Q: The target is a bacterial DUF5615 domain-containing protein: MARLLVDMNLSSEWITLLQAAGHQAVHWSEVGDPRAPDTDLMRWALNNGYAIFTHDLDFGTMLALSGAHGPSVLQVRCLNVLPDAIGPLVLSLLMTYAAEIDQGALVVADERRERVRILPLNRQG

The starting binder is a nanobody: QVQLVESGGGLVQAEGSLRLSCLVSGDTSNFLAIGWYRQAPGKQREFVARINNLGGIYYADSVRGRFTISKDNSKKTLYLQMGSLQPEDTAVYYCRLLLPTTYWGQGTQVTVSS

How does it sit on the target?

A: All structures and outcomes here are computed predictions, not measurements. Numbering runs sequentially along each chain.

In CDR1, the binder's L32 rests on target W44, and its A33 on target V31. In CDR2, R50 and N52 hydrogen-bond to the target backbone between S29 and G32, N53 bonds to target W44 and N48, L54 lies against target W44 and N47, and Y58 covers the target's G32–D33 loop. In CDR3, R96 forms a salt bridge with target E30, and L98 meets target V26. Framework D61 pairs with target R35.

Q: What would you expect from N to H at position 53 with R to Y at 96?

A: Much weaker binding, probably. No reliable pose emerges. The mutations replace both a hydrogen-bond partner of target W44 and N48 and the charge facing target E30, so neither can be singled out.

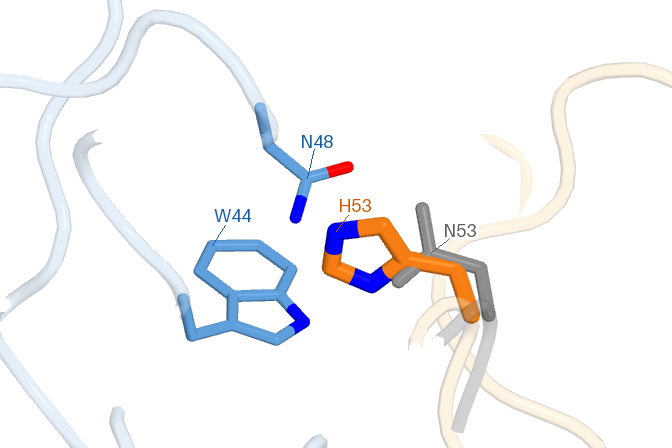
N to H at 53, overlaid on the earlier pose, with the old side chain gray, the new one orange and target W44 and N48 blue. Only one of the repeated predictions is pictured each time, with dashes for its possible hydrogen bonds; the discussion ignores those that don't recur across predictions.

Q: How does L to R at 98 with P to I at 100 stack up against the starting design?

A: Ahead of it in the predictions, so it becomes the current lead. Where leucine touched target V26, arginine hydrogen-bonds to target Q19 and the A25 backbone and forms a salt bridge with E30. Binder position 100 only grazes the target before and after, while binder L32 gains contact with target V26. The new polar contacts plausibly help, though the two mutations are not separated.

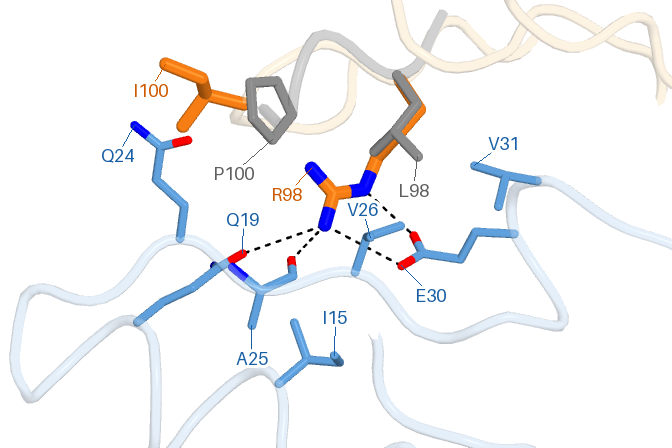
L to R at 98 and P to I at 100, near target Q19, A25, V26 and E30.

Q: With R to F at 96 and I to L at 100, should we expect improvement?

A: No, expect a decline. Leucine settles against target Q24, but phenylalanine gives up the salt bridge to target E30 and finds no lasting contact. An aromatic ring may be a poor neighbour for that acid, though either mutation could contribute.

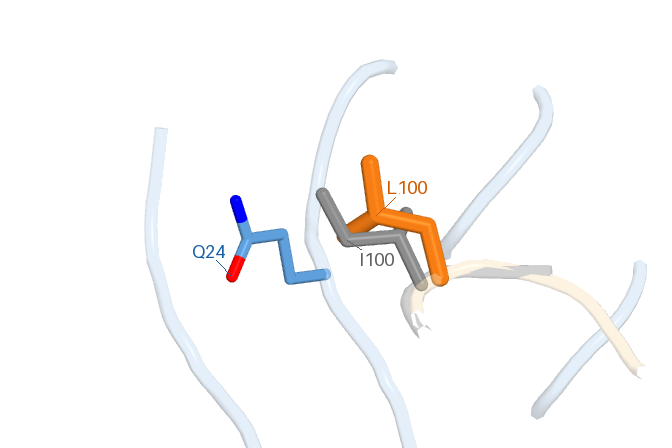
I to L at 100, beside target Q24.

Q: Does R to Y at 50 enhance affinity over the current lead?

A: No, predicted affinity is greatly diminished, and the mutant cannot be placed with confidence. Arginine lies along target E30 and V31 and bonds to the backbone of S29 and G32. A broad, rigid ring may not fit so near that backbone.

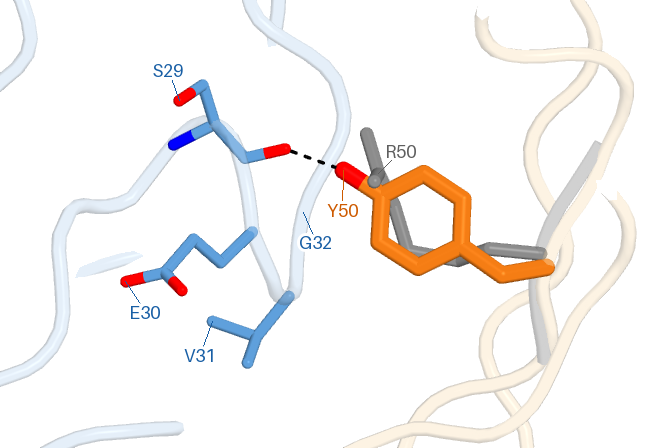
R to Y at 50, with target S29 through G32.

Q: What happens to complex formation with N to F at 52, R to Q at 98 and T to N at 102?

A: It is predicted to be strongly disfavoured, with no dependable pose. Phenylalanine cannot make asparagine's side-chain bond to the target V31 backbone, and glutamine lacks the charge to pair with target E30. Binder T102 only brushes that glutamate, but each mutation's share is unknown.

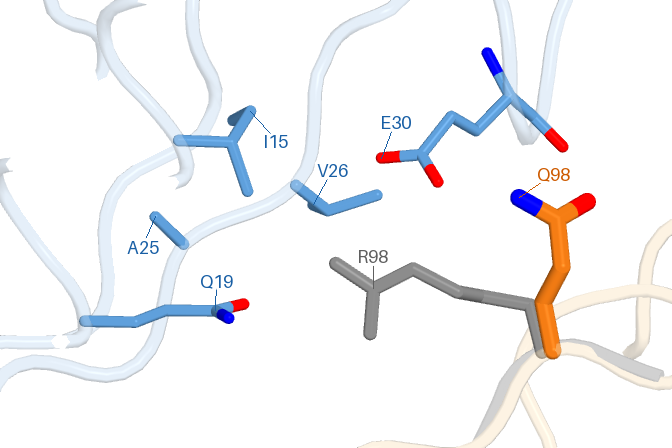
R to Q at 98, overlaid on the earlier pose near target Q19, A25 and E30.

Q: Does N to P at 53 make the binder stick better?

A: No, modelled binding is far worse, and the pose is uncertain. Proline cannot supply asparagine's hydrogen bonds to target W44 and N48, and its constrained backbone may also distort CDR2.

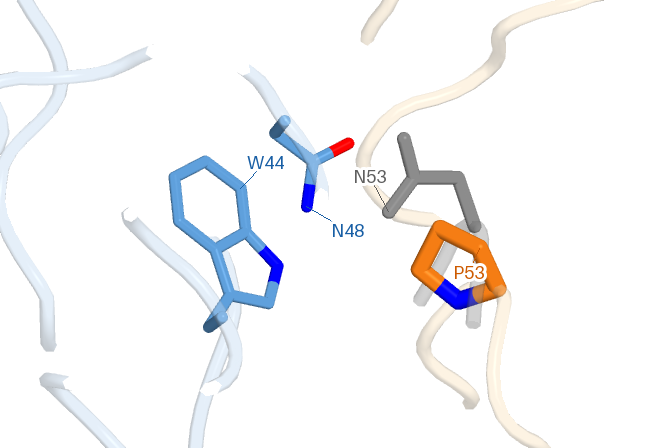
N to P at 53, beside target W44 and N48.

Q: What would you expect from N to A at 52, L to Q at 54 and Y to V at 58?

A: Expect much weaker binding. No clear arrangement emerges. Three CDR2 contacts are altered together: the bond to the target V31 backbone, leucine's packing against target W44 and N47, and the ring on target D33. Any of them could matter.

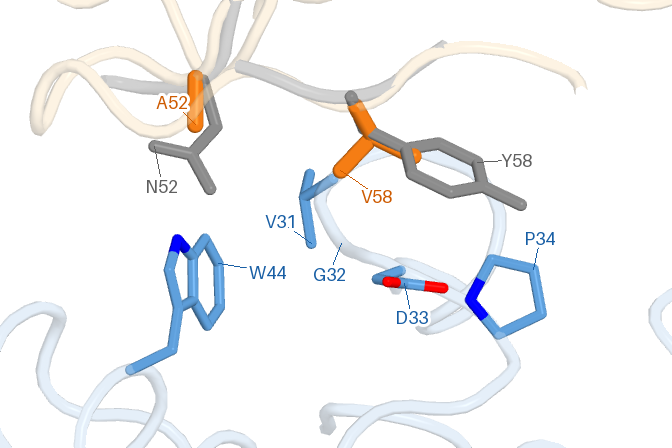
Y to V at 58 and N to A at 52, overlaid on the earlier pose near target V31, D33 and W44.

Q: How does the mutant with R to N at 50, N to D at 52 and R to I at 96 compare with the current lead?

A: It is predicted to fall far behind, without a trustworthy pose. The original residues engage target S29 through G32. Removing two positive charges and adding a negative one near target E30 may be electrostatically unfavourable.

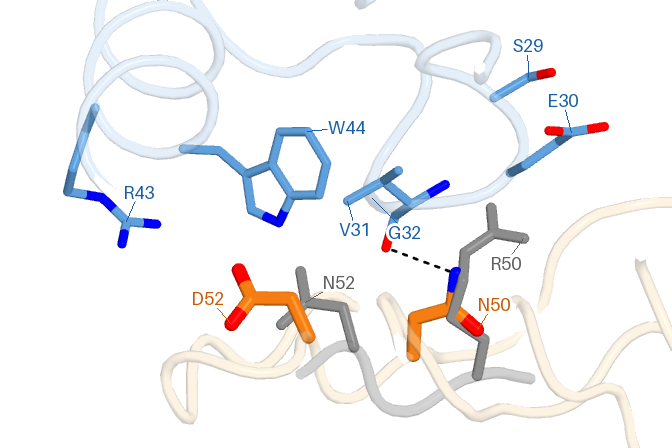
R to N at 50 and N to D at 52, with target S29 through G32 and W44.

Q: If we introduce L to I at 54, should the binder improve?

A: Yes, improvement is expected, and the mutation joins R98 and I100 in the current lead. Isoleucine keeps the contacts with target W44 and N47 and adds R43. Binder N52 now touches target W44 and binder Y58 hydrogen-bonds to target D40, although binder L32 leaves target V26. Branching closer to the backbone may seat CDR2 more snugly on this helix.

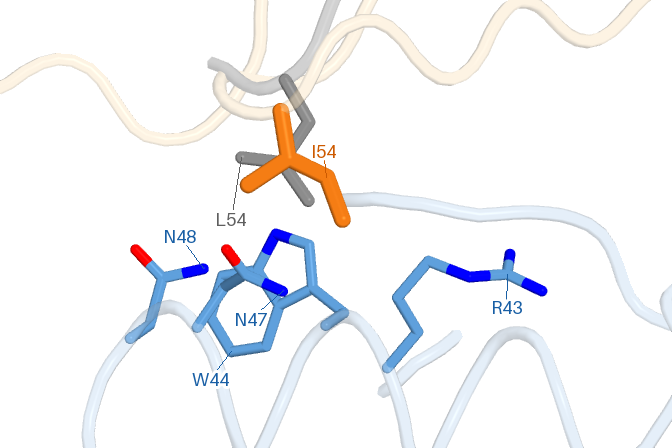
L to I at 54, against target R43, W44 and N47.

Q: Does N to S at 53 enhance affinity?

A: No, computed affinity is diminished. Serine still hydrogen-bonds to target W44 and N48, and binder R98 gains contact with target V26, so the contacts do not explain the decline.

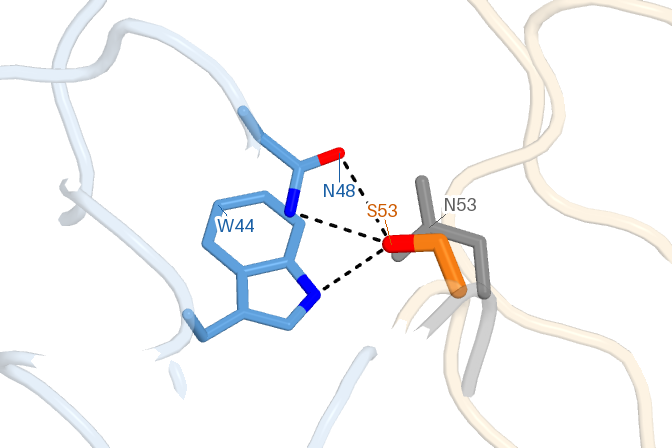
N to S at 53, with target W44 and N48.

Q: How does A to K at 33 affect complex formation?

A: It is predicted to be heavily disfavoured, leaving no convincing pose. Alanine's methyl group sits directly on target V31, where there is probably little room for a long, charged side chain.

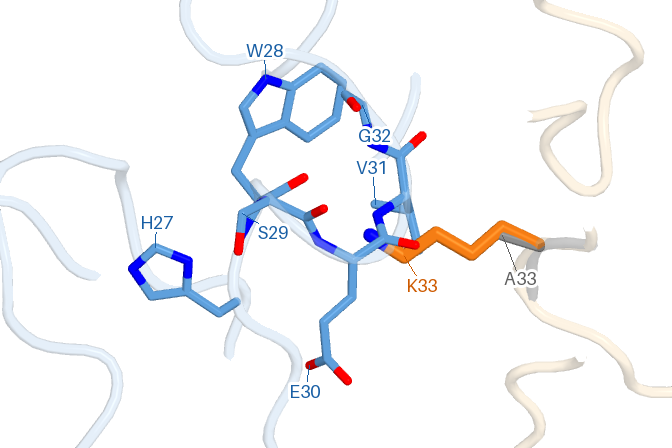
A to K at 33, overlaid on the earlier pose near target H27 through G32.

Q: Does Y to K at 58 help the binder stick?

A: No, predicted binding is much worse, and the binder's placement is unresolved. In the current lead, tyrosine spreads over target W28, G32 and D33 and bonds to D40. Lysine could complement the acids, but apparently cannot stand in for that flat ring and its hydroxyl.

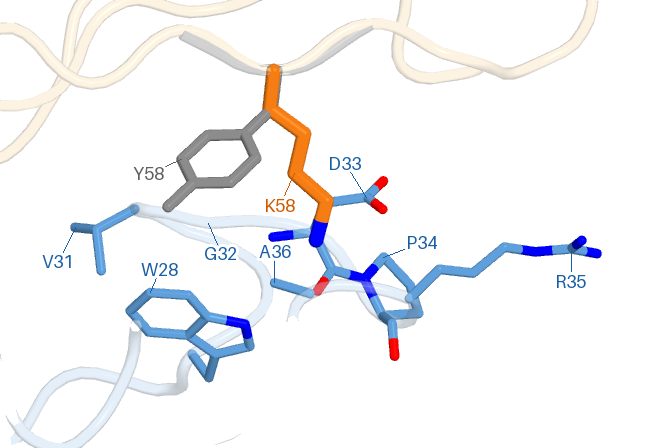
Y to K at 58, overlaid on the earlier pose near target W28, G32 and D33.

Q: What would you expect from L to I at 32, Y to D at 58 and Y to A at 59?

A: Expect far weaker binding, with no settled pose. Aspartate removes the ring at binder 58 and may repel target D33 and D40. The other mutations could contribute too: binder L32 contacts target W44, while binder Y59 only skims target D33.

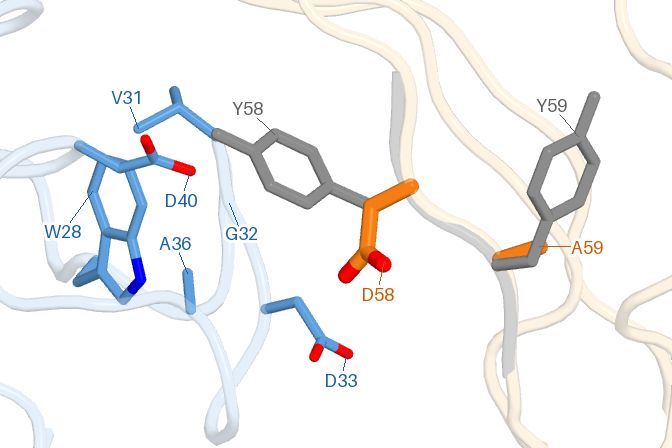
Y to D at 58 and Y to A at 59, overlaid on the earlier pose near target W28, D33 and D40.

Q: How does R to S at 50 with I to R at 54 stack up?

A: Far behind the current lead in the predictions, and without a credible pose. Serine may be too short to cover target V31 as arginine does, while the other mutation replaces hydrophobic packing with a positive charge near target R43. Either could be responsible.

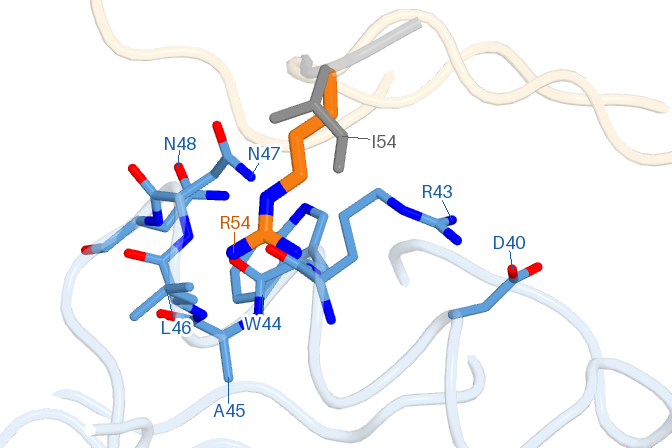
I to R at 54, overlaid on the earlier pose near target R43, W44 and N47.

Q: Should we expect L to V at 32 to improve the binder?

A: No, expect a steep decline. Valine still touches target W44 and adds V26, so the contacts offer no clear reason.

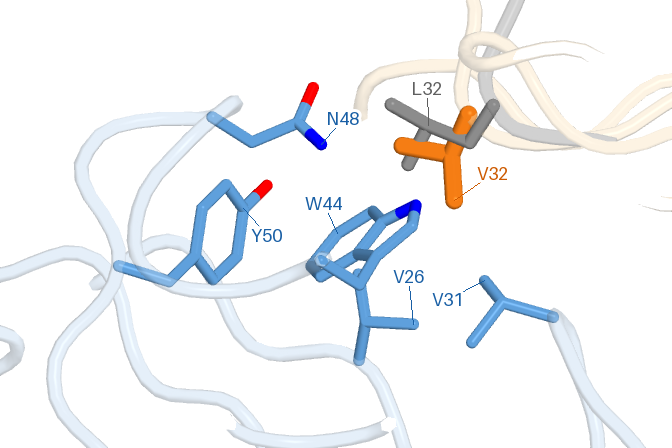
L to V at 32, with target V26 and W44.

Q: Do R to L at 50, Y to F at 59 and R to K at 96 enhance affinity?

A: Yes, predicted affinity is enhanced, making this the current lead. Leucine gives up arginine's backbone hydrogen bonds and lies against target V31 and G32. Phenylalanine, like tyrosine, hardly meets target D33. Lysine stays positive but only grazes target E30, losing the salt bridge. Those polar bonds therefore seem dispensable here, though no single mutation can take the credit.

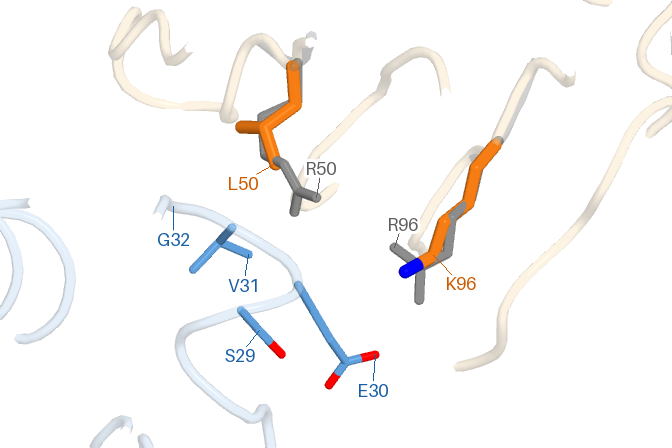
R to L at 50 and R to K at 96, with target S29 through G32.

Q: Which design is best overall?

A: That mutant, which has a confidently modelled interface and is predicted to be far better than the start. It carries L50, I54, F59, K96, R98 and I100: QVQLVESGGGLVQAEGSLRLSCLVSGDTSNFLAIGWYRQAPGKQREFVALINNIGGIYFADSVRGRFTISKDNSKKTLYLQMGSLQPEDTAVYYCKLRLITTYWGQGTQVTVSS

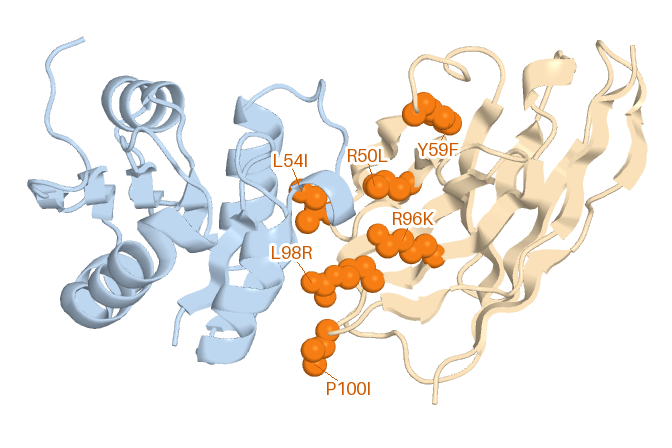
The whole final complex, with the target pale blue, the binder pale orange and side chains that differ from the start as orange spheres.

Q: What does this target want from a binder?

A: The predictions favour close packing around target V31 and W44, edged with polar contacts. On the binder, that means leucine at 32, a small alanine at 33, an aliphatic side chain such as leucine at 50 (seen only alongside F59 and K96), and isoleucine at 54. Asparagines at 52 and 53 supply hydrogen bonds, and tyrosine at 58 covers the target loop while reaching target D40. Binder R98 pairs with target E30, and binder D61 with target R35. Every lead also keeps a positive residue at 96.

The predictions disfavour valine at binder position 32, lysine at 33 or 58, tyrosine at 50, and proline or serine at 53. Less certainly, since the evidence comes from combined mutations, they argue against placing acids near target E30, D33 and D40, or a positive charge beside target R43.